Client: A tyrosine sits among the loops of my target site, on a blue (type 1) copper domain-containing protein from unclassified Gemmatimonadota. My binder is a nanobody.

Target: MPLHLKRFAPWFHGAGRTSVPPAAVAGVAADVRMAIYKFGTDSVTIAAGQAVRWINDDPVEHTVTFDGTEGGSPVLPHNGTFIHRFDKPGRYTYHCTPHPFMKGVVIVK

Starting nanobody: QVQLAETGGGLVQPGGARTLSCAASESISNALVSGWYRQAPGKPRELVAEILPDGKKNYGDSLKGRFTISRDNAANTVNLQMNNLAPEDTALYYCNALYWRGGEPELYWGQGTQVTVSS

The predicted pose of the binder on its target:
């Protein structure tokens, strides 16, 4: 079955737990878990056009707040997630706004 | 092991005030963050207030202006002043503190103190 035509690339989570990742999910190259006031992988490297997914495992609230002009996540409750795609190569540092000692970096090649 | 002990809970009239105190078994000035959360029945635990070592304070959005957090390093306590209490403030209030232990952060919670605002 052709997928990834110019019109769209639909996805679904199929029966029997077989899933076809969506184009946006297929572009997620790394998961970063937030636990015990830390970004679990504080440095990740991805290719341009790929995304990172953050997952908050803490019972406390966190954010992913980029130090540059990229913006950031809303407040993420327990089990909250945030996905951000990086289209240009570069070094993208970030922090948690309420907890600025929490720091991370995404390196896009 | 850090022990946190909350005091100051109880029954209070609407519009009333209350101070919660959290006594730490280790120096609270060494915590990377300390503060107060609350949990009403059937609801998730939510931030009330927290304070960082440099004195920066963070408050839950719905609580701003009525609640004030402070840290008393000499008494080794983190305190929450609650004003103009309403029935929706009824909850179990927990203090927490994050300490750096042997190269790892460790988060400690107290057992909680109940605040009940009569209707």
């Amino acid at each position: 079955m052709p997928l990834h035509l110019k019109r769209f690339a639909p996805w679904f989570h199929g029966a029997g737990r077989t899933s076809v990742p969506p184009a946006a999910v297929a572009g997620v190259a790394a998961d970063v878990r937030m636990a015990i006031y830390k970004f679990g992988t504080d440095s990740v490297t991805i290719a341009a056009g790929q995304a990172v997914r953050w997952i908050n495992d803490d019972p406390v609230e966190h954010t992913v707040t980029f130090d540059g002009t990229e913006g950031g996540s809303p407040v993420l409750p327990h089990n909250g997630t945030f996905i951000h795609r990086f289209d240009k190569p570069g070094r993208y540092t970030y922090h948690c706004t309420p907890h600025p000692f929490m720091k991370g970096v995404v390196i896009v090649k | 092991q850090v022990q946190l002990a909350e005091t100051g809970g109880g029954l209070v009239q609407p519009g009333g005030a209350r101070t919660l105190s959290c006594a730490a078994s280790e120096s609270i000035s060494n915590a990377l963050v300390s503060g107060w959360y609350r949990q009403a029945p059937g609801k998730p635990r939510e931030l009330v207030a927290e304070i960082l070592p440099d004195g920066k304070k963070n408050y839950g959005d719905s609580l701003k202006g009525r609640f004030t957090i402070s840290r008393d390093n000499a008494a080794n306590t983190v305190n929450l002043q609650m004003n103009n209490l309403a029935p929706e403030d009824t909850a179990l209030y927990y203090c927490n503190a994050l300490y750096w232990r042997g190269g790892e952060p460790e988060l400690y919670w107290g057992q909680g103190t109940q605040v009940t605002v009569s209707s």

Consultant: That is the target's Tyr37, numbering sequentially along each chain rather than by an antibody scheme. Every structure and binding effect here is a computed prediction, not a measurement. Each variant is compared with the baseline, the best design so far.

Client: Is the predicted effect of L107N on affinity positive, negative or null?

Consultant: Negative. The binder's Leu107, in CDR3, rests against the target's Tyr37, and with asparagine there is no reliable pose. A polar amide is probably a poor replacement for a hydrocarbon beside that ring.

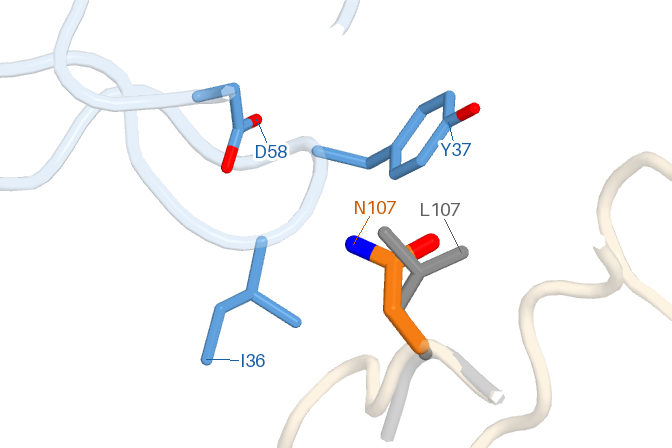
L107N near the target's Ile36 and Tyr37, with the old side chain gray, the new one orange and target residues blue. The close-ups each come from a single predicted structure, whose polar contacts are dashed; only those that persist from model to model count as bonds in the text.

Client: What do L98F and P105D together do to predicted affinity?

Consultant: They lower it. In the binder's CDR3, Leu98 touches the target's Tyr37 and Phe101, while Pro105 lies against its Ile36 and Lys38. The variant has no dependable pose. Added bulk or added charge could be responsible.

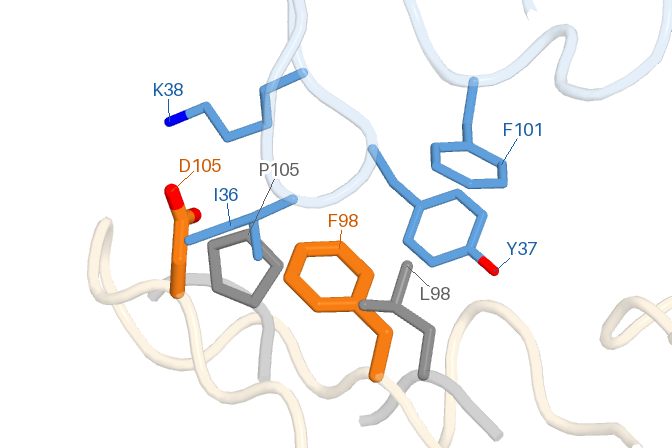
L98F and P105D with the target's Ile36, Tyr37, Lys38 and Phe101.

Client: Is the variant with P105N and Y108F expected to bind less well than the baseline?

Consultant: No, better, so it becomes the baseline. The binder's Asn105 keeps proline's contacts and adds hydrogen bonds to the target backbone at Ile36 and Tyr37. Proline cannot donate such bonds, making them a plausible explanation. Position 108 has no lasting contact before or after, but the pairing leaves the credit unassigned.

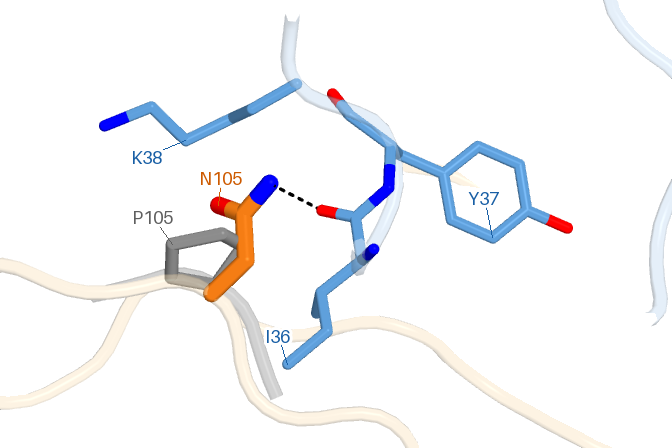
P105N with the target's Ile36, Tyr37 and Lys38.

Client: Which way do V33T and L98F move predicted affinity?

Consultant: Sharply down. The binder's Val33, in CDR1, and Leu98 both touch the target's Tyr37, and no convincing pose emerges after the swap. Threonine brings a hydroxyl into a hydrophobic contact, and phenylalanine may crowd it. Both variants containing L98F lose ground, but neither isolates it.

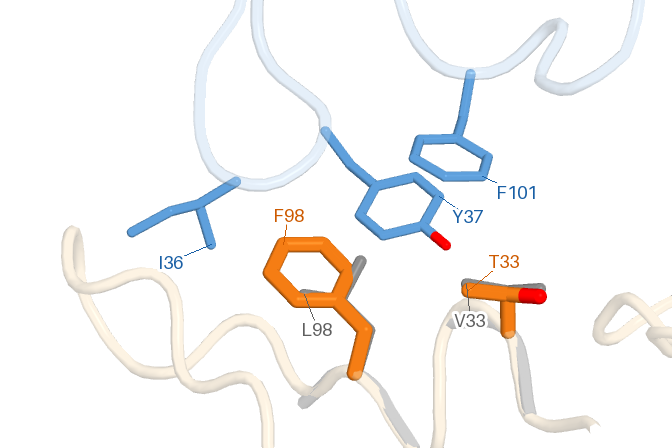
V33T and L98F with the target's Ile36, Tyr37 and Phe101.

Client: What does N96M do to affinity in the model?

Consultant: It raises it greatly and is carried forward. The binder's Asn96, in CDR3, only grazes the target's Tyr37, whereas methionine packs against it. A long, flexible, nonpolar side chain seems to suit that ring. The pose also shifts: the binder's Lys56 gains contact with the target's Pro98, and its Leu107 leaves Tyr37.

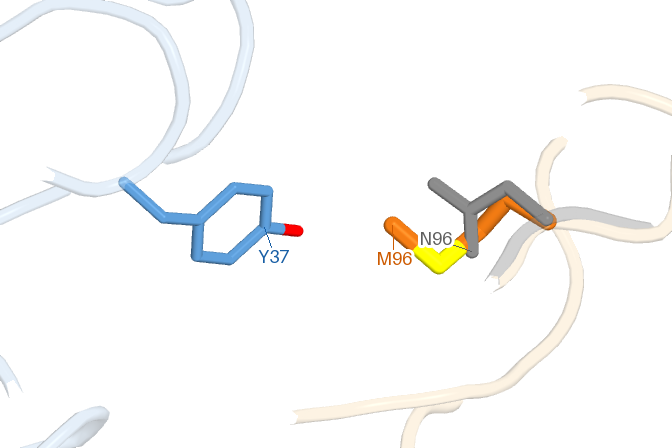
N96M beside the target's Tyr37.

Client: Is the R101L variant predicted to bind less well than this baseline?

Consultant: Yes, less well. Neither arginine nor leucine at this CDR3 position holds a contact with the target, so the contacts don't explain the loss.

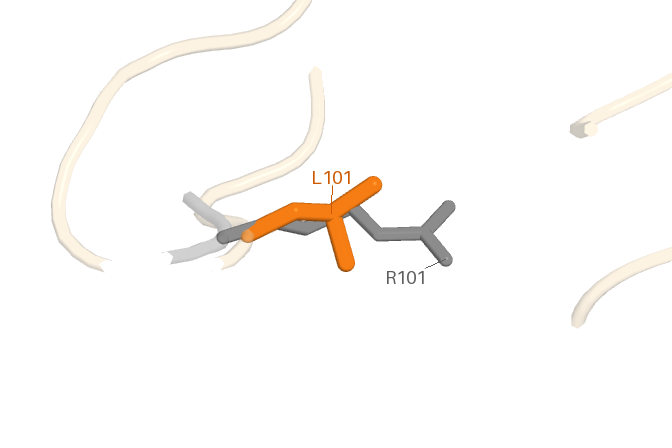
R101L, with no target residue close enough to draw.

Client: Is the computed effect of L32Y with N58D positive, negative or null?

Consultant: Strongly negative. The binder's Leu32, in CDR1, leans on the target's Phe101. Its Asn58, in CDR2, touches the target's Pro98 and hydrogen-bonds to that backbone. The variant yields no trustworthy pose. Aspartate cannot donate a bond to a backbone carbonyl, and tyrosine needs more room than leucine, so either could matter.

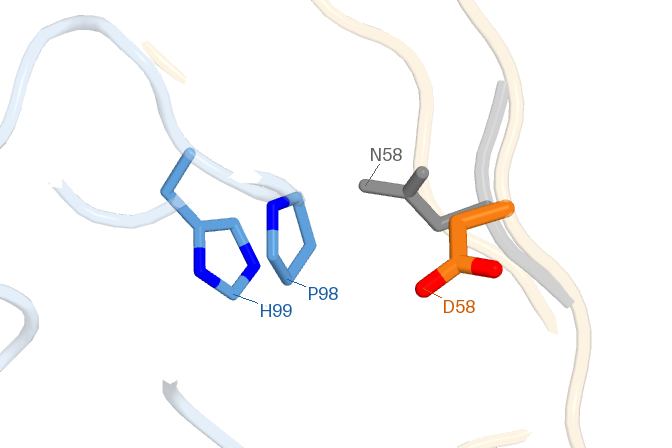
N58D near the target's Pro98 and His99.

Client: What do M96V and L98T do to expected affinity?

Consultant: They reduce it. The binder's Val96 loses methionine's contact with the target's Tyr37, while Thr98 keeps Tyr37 but loses Phe101. Contacts gained elsewhere, including the binder's Leu52 with the target's His99, apparently don't compensate. Both replacements are shorter and may lack the reach.

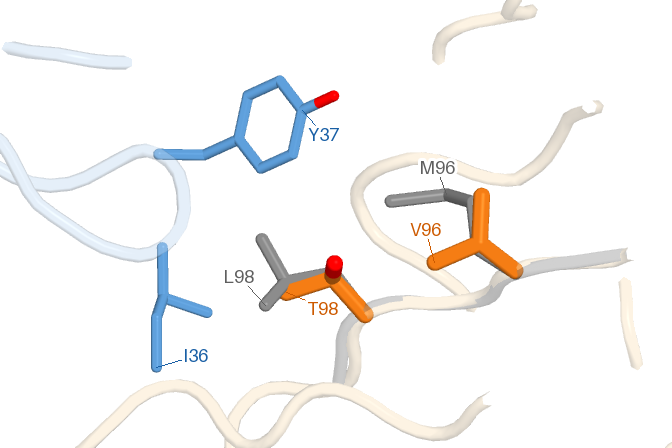
M96V and L98T with the target's Ile36 and Tyr37.

Client: With N58Q and L98I, is predicted binding weaker than the baseline's?

Consultant: Yes, weaker. The binder's Gln58 still touches the target's Pro98 but loses the backbone hydrogen bond, perhaps because the extra carbon misplaces the amide. Its Ile98 keeps the target's Tyr37 but not Phe101, and its Lys56 comes off Pro98. This variant cannot apportion the loss.

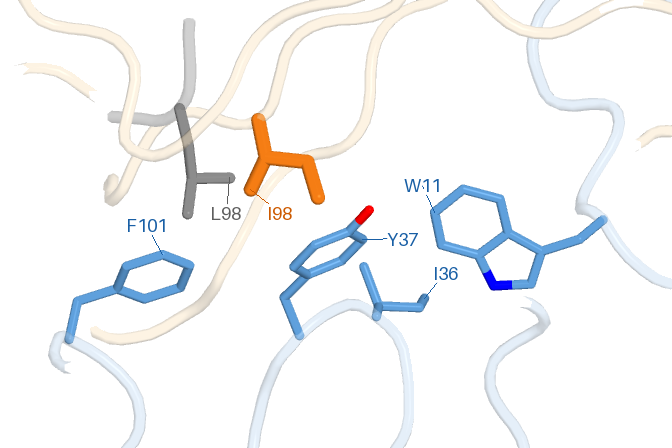
L98I with the target's Trp11, Ile36, Tyr37 and Phe101.

Client: Do N58Y and N105D help, hurt or make no difference in the prediction?

Consultant: They hurt badly. Both binder asparagines hydrogen-bond to the target backbone, Asn58 at Pro98 and Asn105 at Ile36 and Tyr37. Without them, the pose is unresolved. Tyrosine is much larger, and aspartate keeps asparagine's shape but lacks its donor group, so both anchors may be compromised.

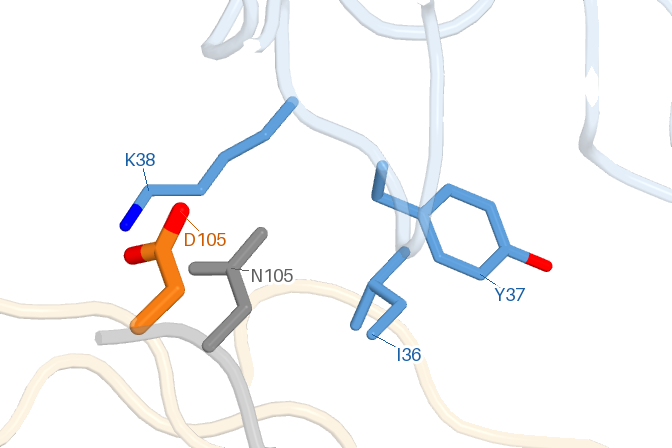
N105D with the target's Ile36, Tyr37 and Lys38.

Client: What happens to computed affinity with N58R and R101L?

Consultant: It falls steeply. The binder's Arg58 forms a salt bridge with the target's Glu61 and still touches Pro98, but the backbone bond is gone. The pose shifts, separating the binder's Leu52 from the target's Phe101 and its Lys56 from Pro98. R101L again makes no contact and is unfavorable alone, so it may share the blame. A new salt bridge does not guarantee a better design.

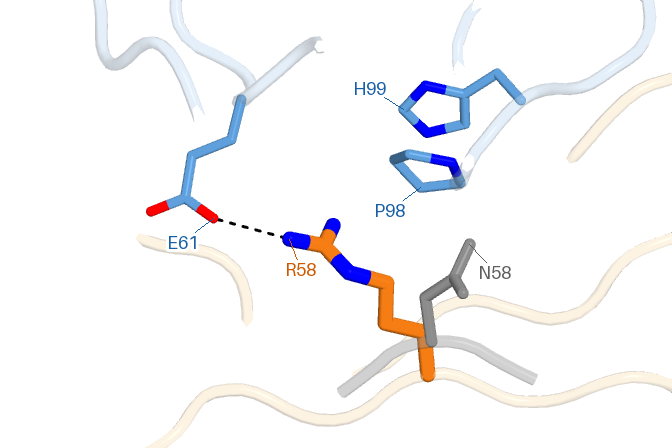
N58R with the target's Glu61, Pro98 and His99.

Client: Is the variant with K56R and L98I expected to bind less well?

Consultant: No, about as well, and the baseline stays. In the binder's CDR2, Arg56 trades lysine's contact with the target's Pro98 for one with Pro100 and a backbone hydrogen bond at Thr97. Its Ile98 exchanges the target's Phe101 for Ile36 while keeping Tyr37, and its Leu52 gains His99. These conservative swaps seem to rearrange contacts without net benefit.

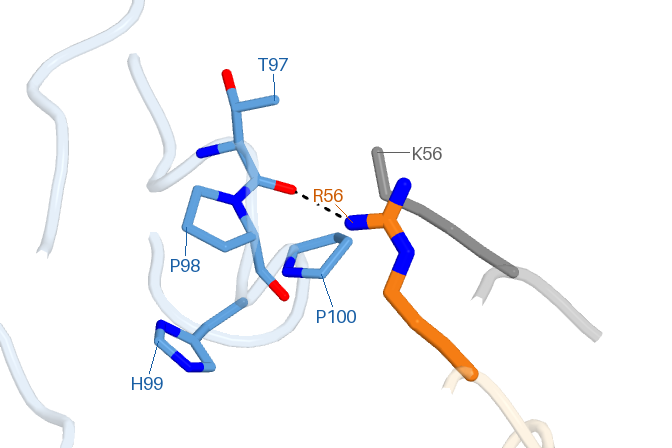
K56R with the target's Thr97, Pro98, His99 and Pro100.

Client: Is the modelled effect of E106V positive, negative or null?

Consultant: Positive, and it joins the baseline. Neither residue at this CDR3 position keeps a target contact. However, the binder's Leu107 now meets the target's Ile36, and its framework Trp109 meets Pro10. The benefit may be indirect, through how the loop sits.

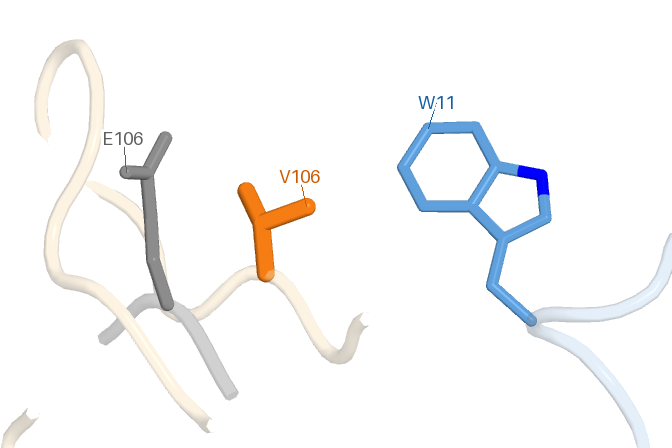
E106V with the target's Trp11.

Client: What do E50Y and N58H do to predicted affinity?

Consultant: They cut it severely. The binder's Glu50, in CDR2, hydrogen-bonds to the target's Tyr37 and His99, while Asn58 bonds to the Pro98 backbone. No credible pose is found for the variant. Two rings probably cannot reproduce that polar geometry, though their separate effects are unknown.

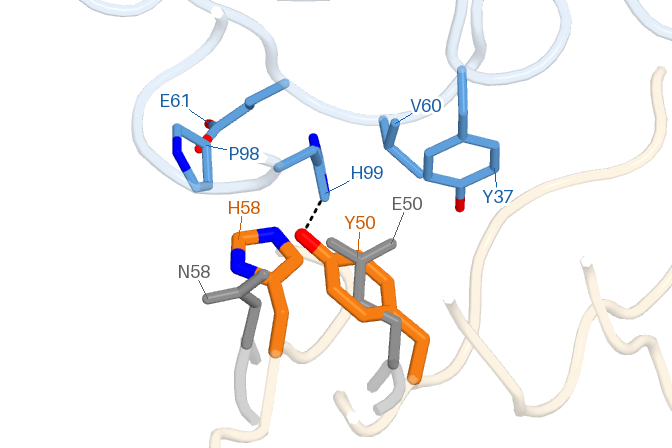
E50Y and N58H with the target's Tyr37, Glu61, Pro98 and His99.

Client: Does L107Y leave predicted binding weaker than the baseline's?

Consultant: Yes, much weaker. The binder's Tyr107 keeps leucine's contact with the target's Ile36 and adds Tyr37, but the pose moves. The binder's Leu32 and Leu98 both lose the target's Phe101, and its Trp109 loses Pro10. The larger ring appears to gain one contact at the expense of several.

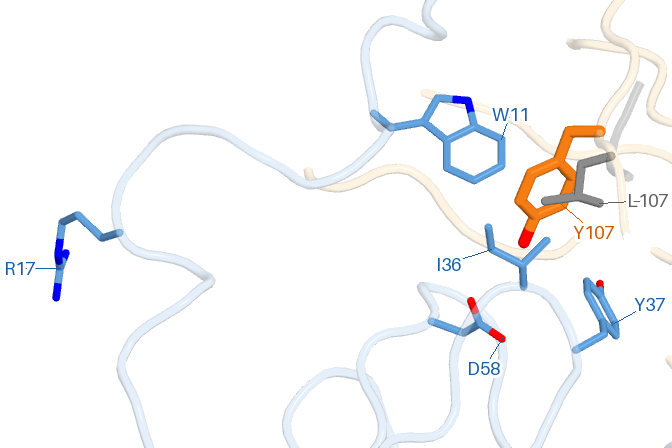
L107Y with the target's Trp11, Ile36 and Tyr37.

Client: Is V33G a gain, a loss or neutral for expected affinity?

Consultant: A large loss. The binder's Val33 sits against the target's Tyr37, and with glycine no pose can be trusted. Removing the side chain probably leaves a gap and may loosen CDR1.

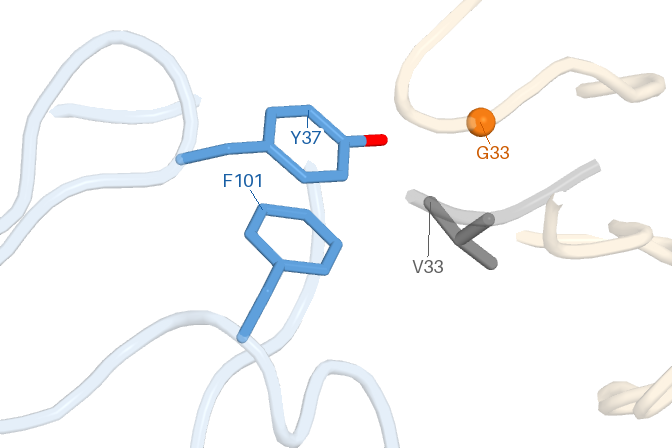
V33G with the target's Tyr37 and Phe101.

Client: What do P53K and W100D do to affinity in the model?

Consultant: They raise it, and both enter the baseline. The binder's position 53, in CDR2, has no persistent contact either way. In CDR3, Trp100 just brushes the target's Lys38, and Asp100 holds no contact. Elsewhere, the binder's Gly103 backbone gains a hydrogen bond to Lys38 and its Leu52 gains the target's His99, while its Leu107 leaves Ile36. The loops may settle differently, but neither mutation can be credited alone.

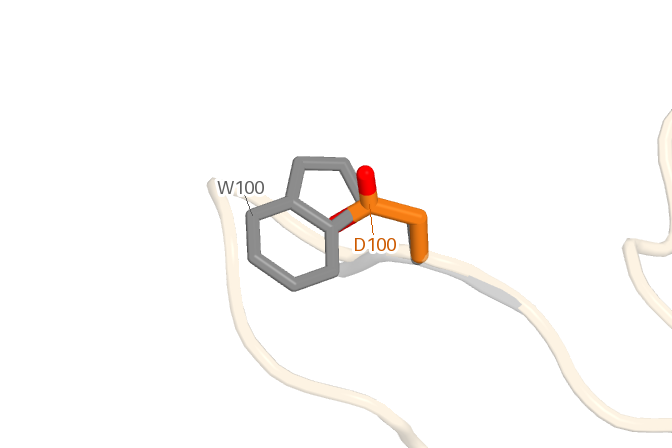
W100D, with no target residue close enough to draw.

Client: Is L98I by itself predicted to bind less well?

Consultant: No, about equally well, so leucine stays. The binder's Ile98 keeps the target's Tyr37 and swaps Phe101 for Ile36, seemingly an even trade. That points to N58Q as the likelier problem in their earlier pairing, although the baseline has since changed.

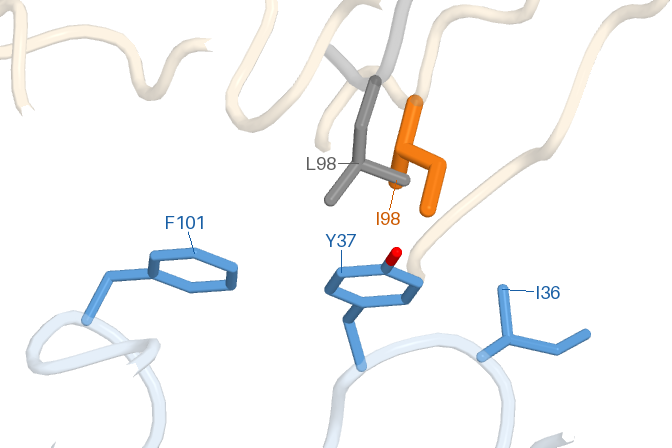
L98I with the target's Ile36, Tyr37 and Phe101.

Client: Is the predicted effect of V33W positive, negative or null?

Consultant: Heavily negative. Like valine, the binder's Trp33 touches the target's Tyr37 and Phe101. But its Met96 moves from Tyr37 to the target's Trp11, and a new bond from its Lys56 to the Thr97 backbone apparently doesn't make up for that. With glycine also unfavorable, this position seems to need a closely fitting size.

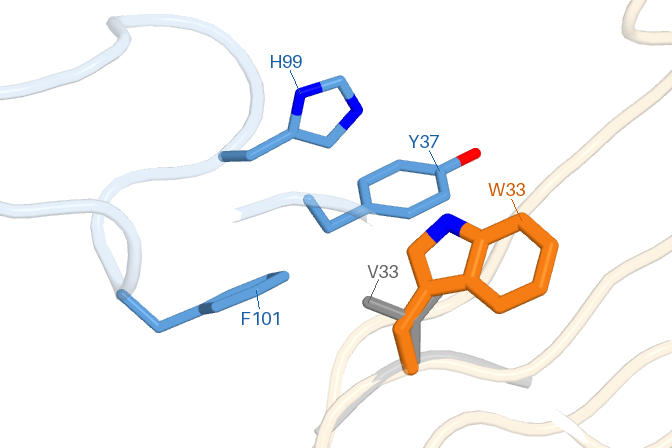
V33W with the target's Tyr37, His99 and Phe101.

Client: Which design comes out best overall?

Consultant: The one carrying P53K, N96M, W100D, P105N, E106V and Y108F. It has a confidently modelled interface and is predicted to bind far better than the start.

Final nanobody: QVQLAETGGGLVQPGGARTLSCAASESISNALVSGWYRQAPGKPRELVAEILKDGKKNYGDSLKGRFTISRDNAANTVNLQMNNLAPEDTALYYCMALYDRGGENVLFWGQGTQVTVSS

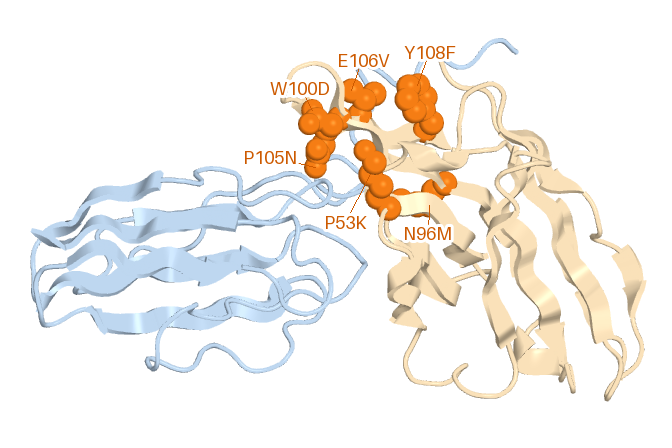
The final complex, with the target pale blue, the binder pale orange and side chains that differ from the start as orange spheres.

Client: What does this target want from a binder?

Consultant: The predictions favor well-fitted aliphatic side chains around the target's Tyr37 and Phe101. On the binder, that means valine at 33, leucine or isoleucine at 98, and methionine at 96, the largest gain from a single mutation. The binder's Leu32 and Leu52 add to the cover on Phe101, and its framework Tyr37 and Trp109 meet the target's Trp11.

They also favor precise hydrogen bonds: the binder's Glu50 to the target's Tyr37 and His99, Asn58 to the Pro98 backbone, and Asn105 to the backbone of Ile36 and Tyr37. Those positions change only in paired mutations, so their individual importance is less certain.

On the binder, the predictions argue against glycine or tryptophan at 33, asparagine or tyrosine at 107, and leucine at 101. Every variant that replaces Asn58, or carries Phe98 or Asp105, also fares worse. Extra contacts are no reason to accept bulk that displaces the packing around the target's Tyr37 and Phe101.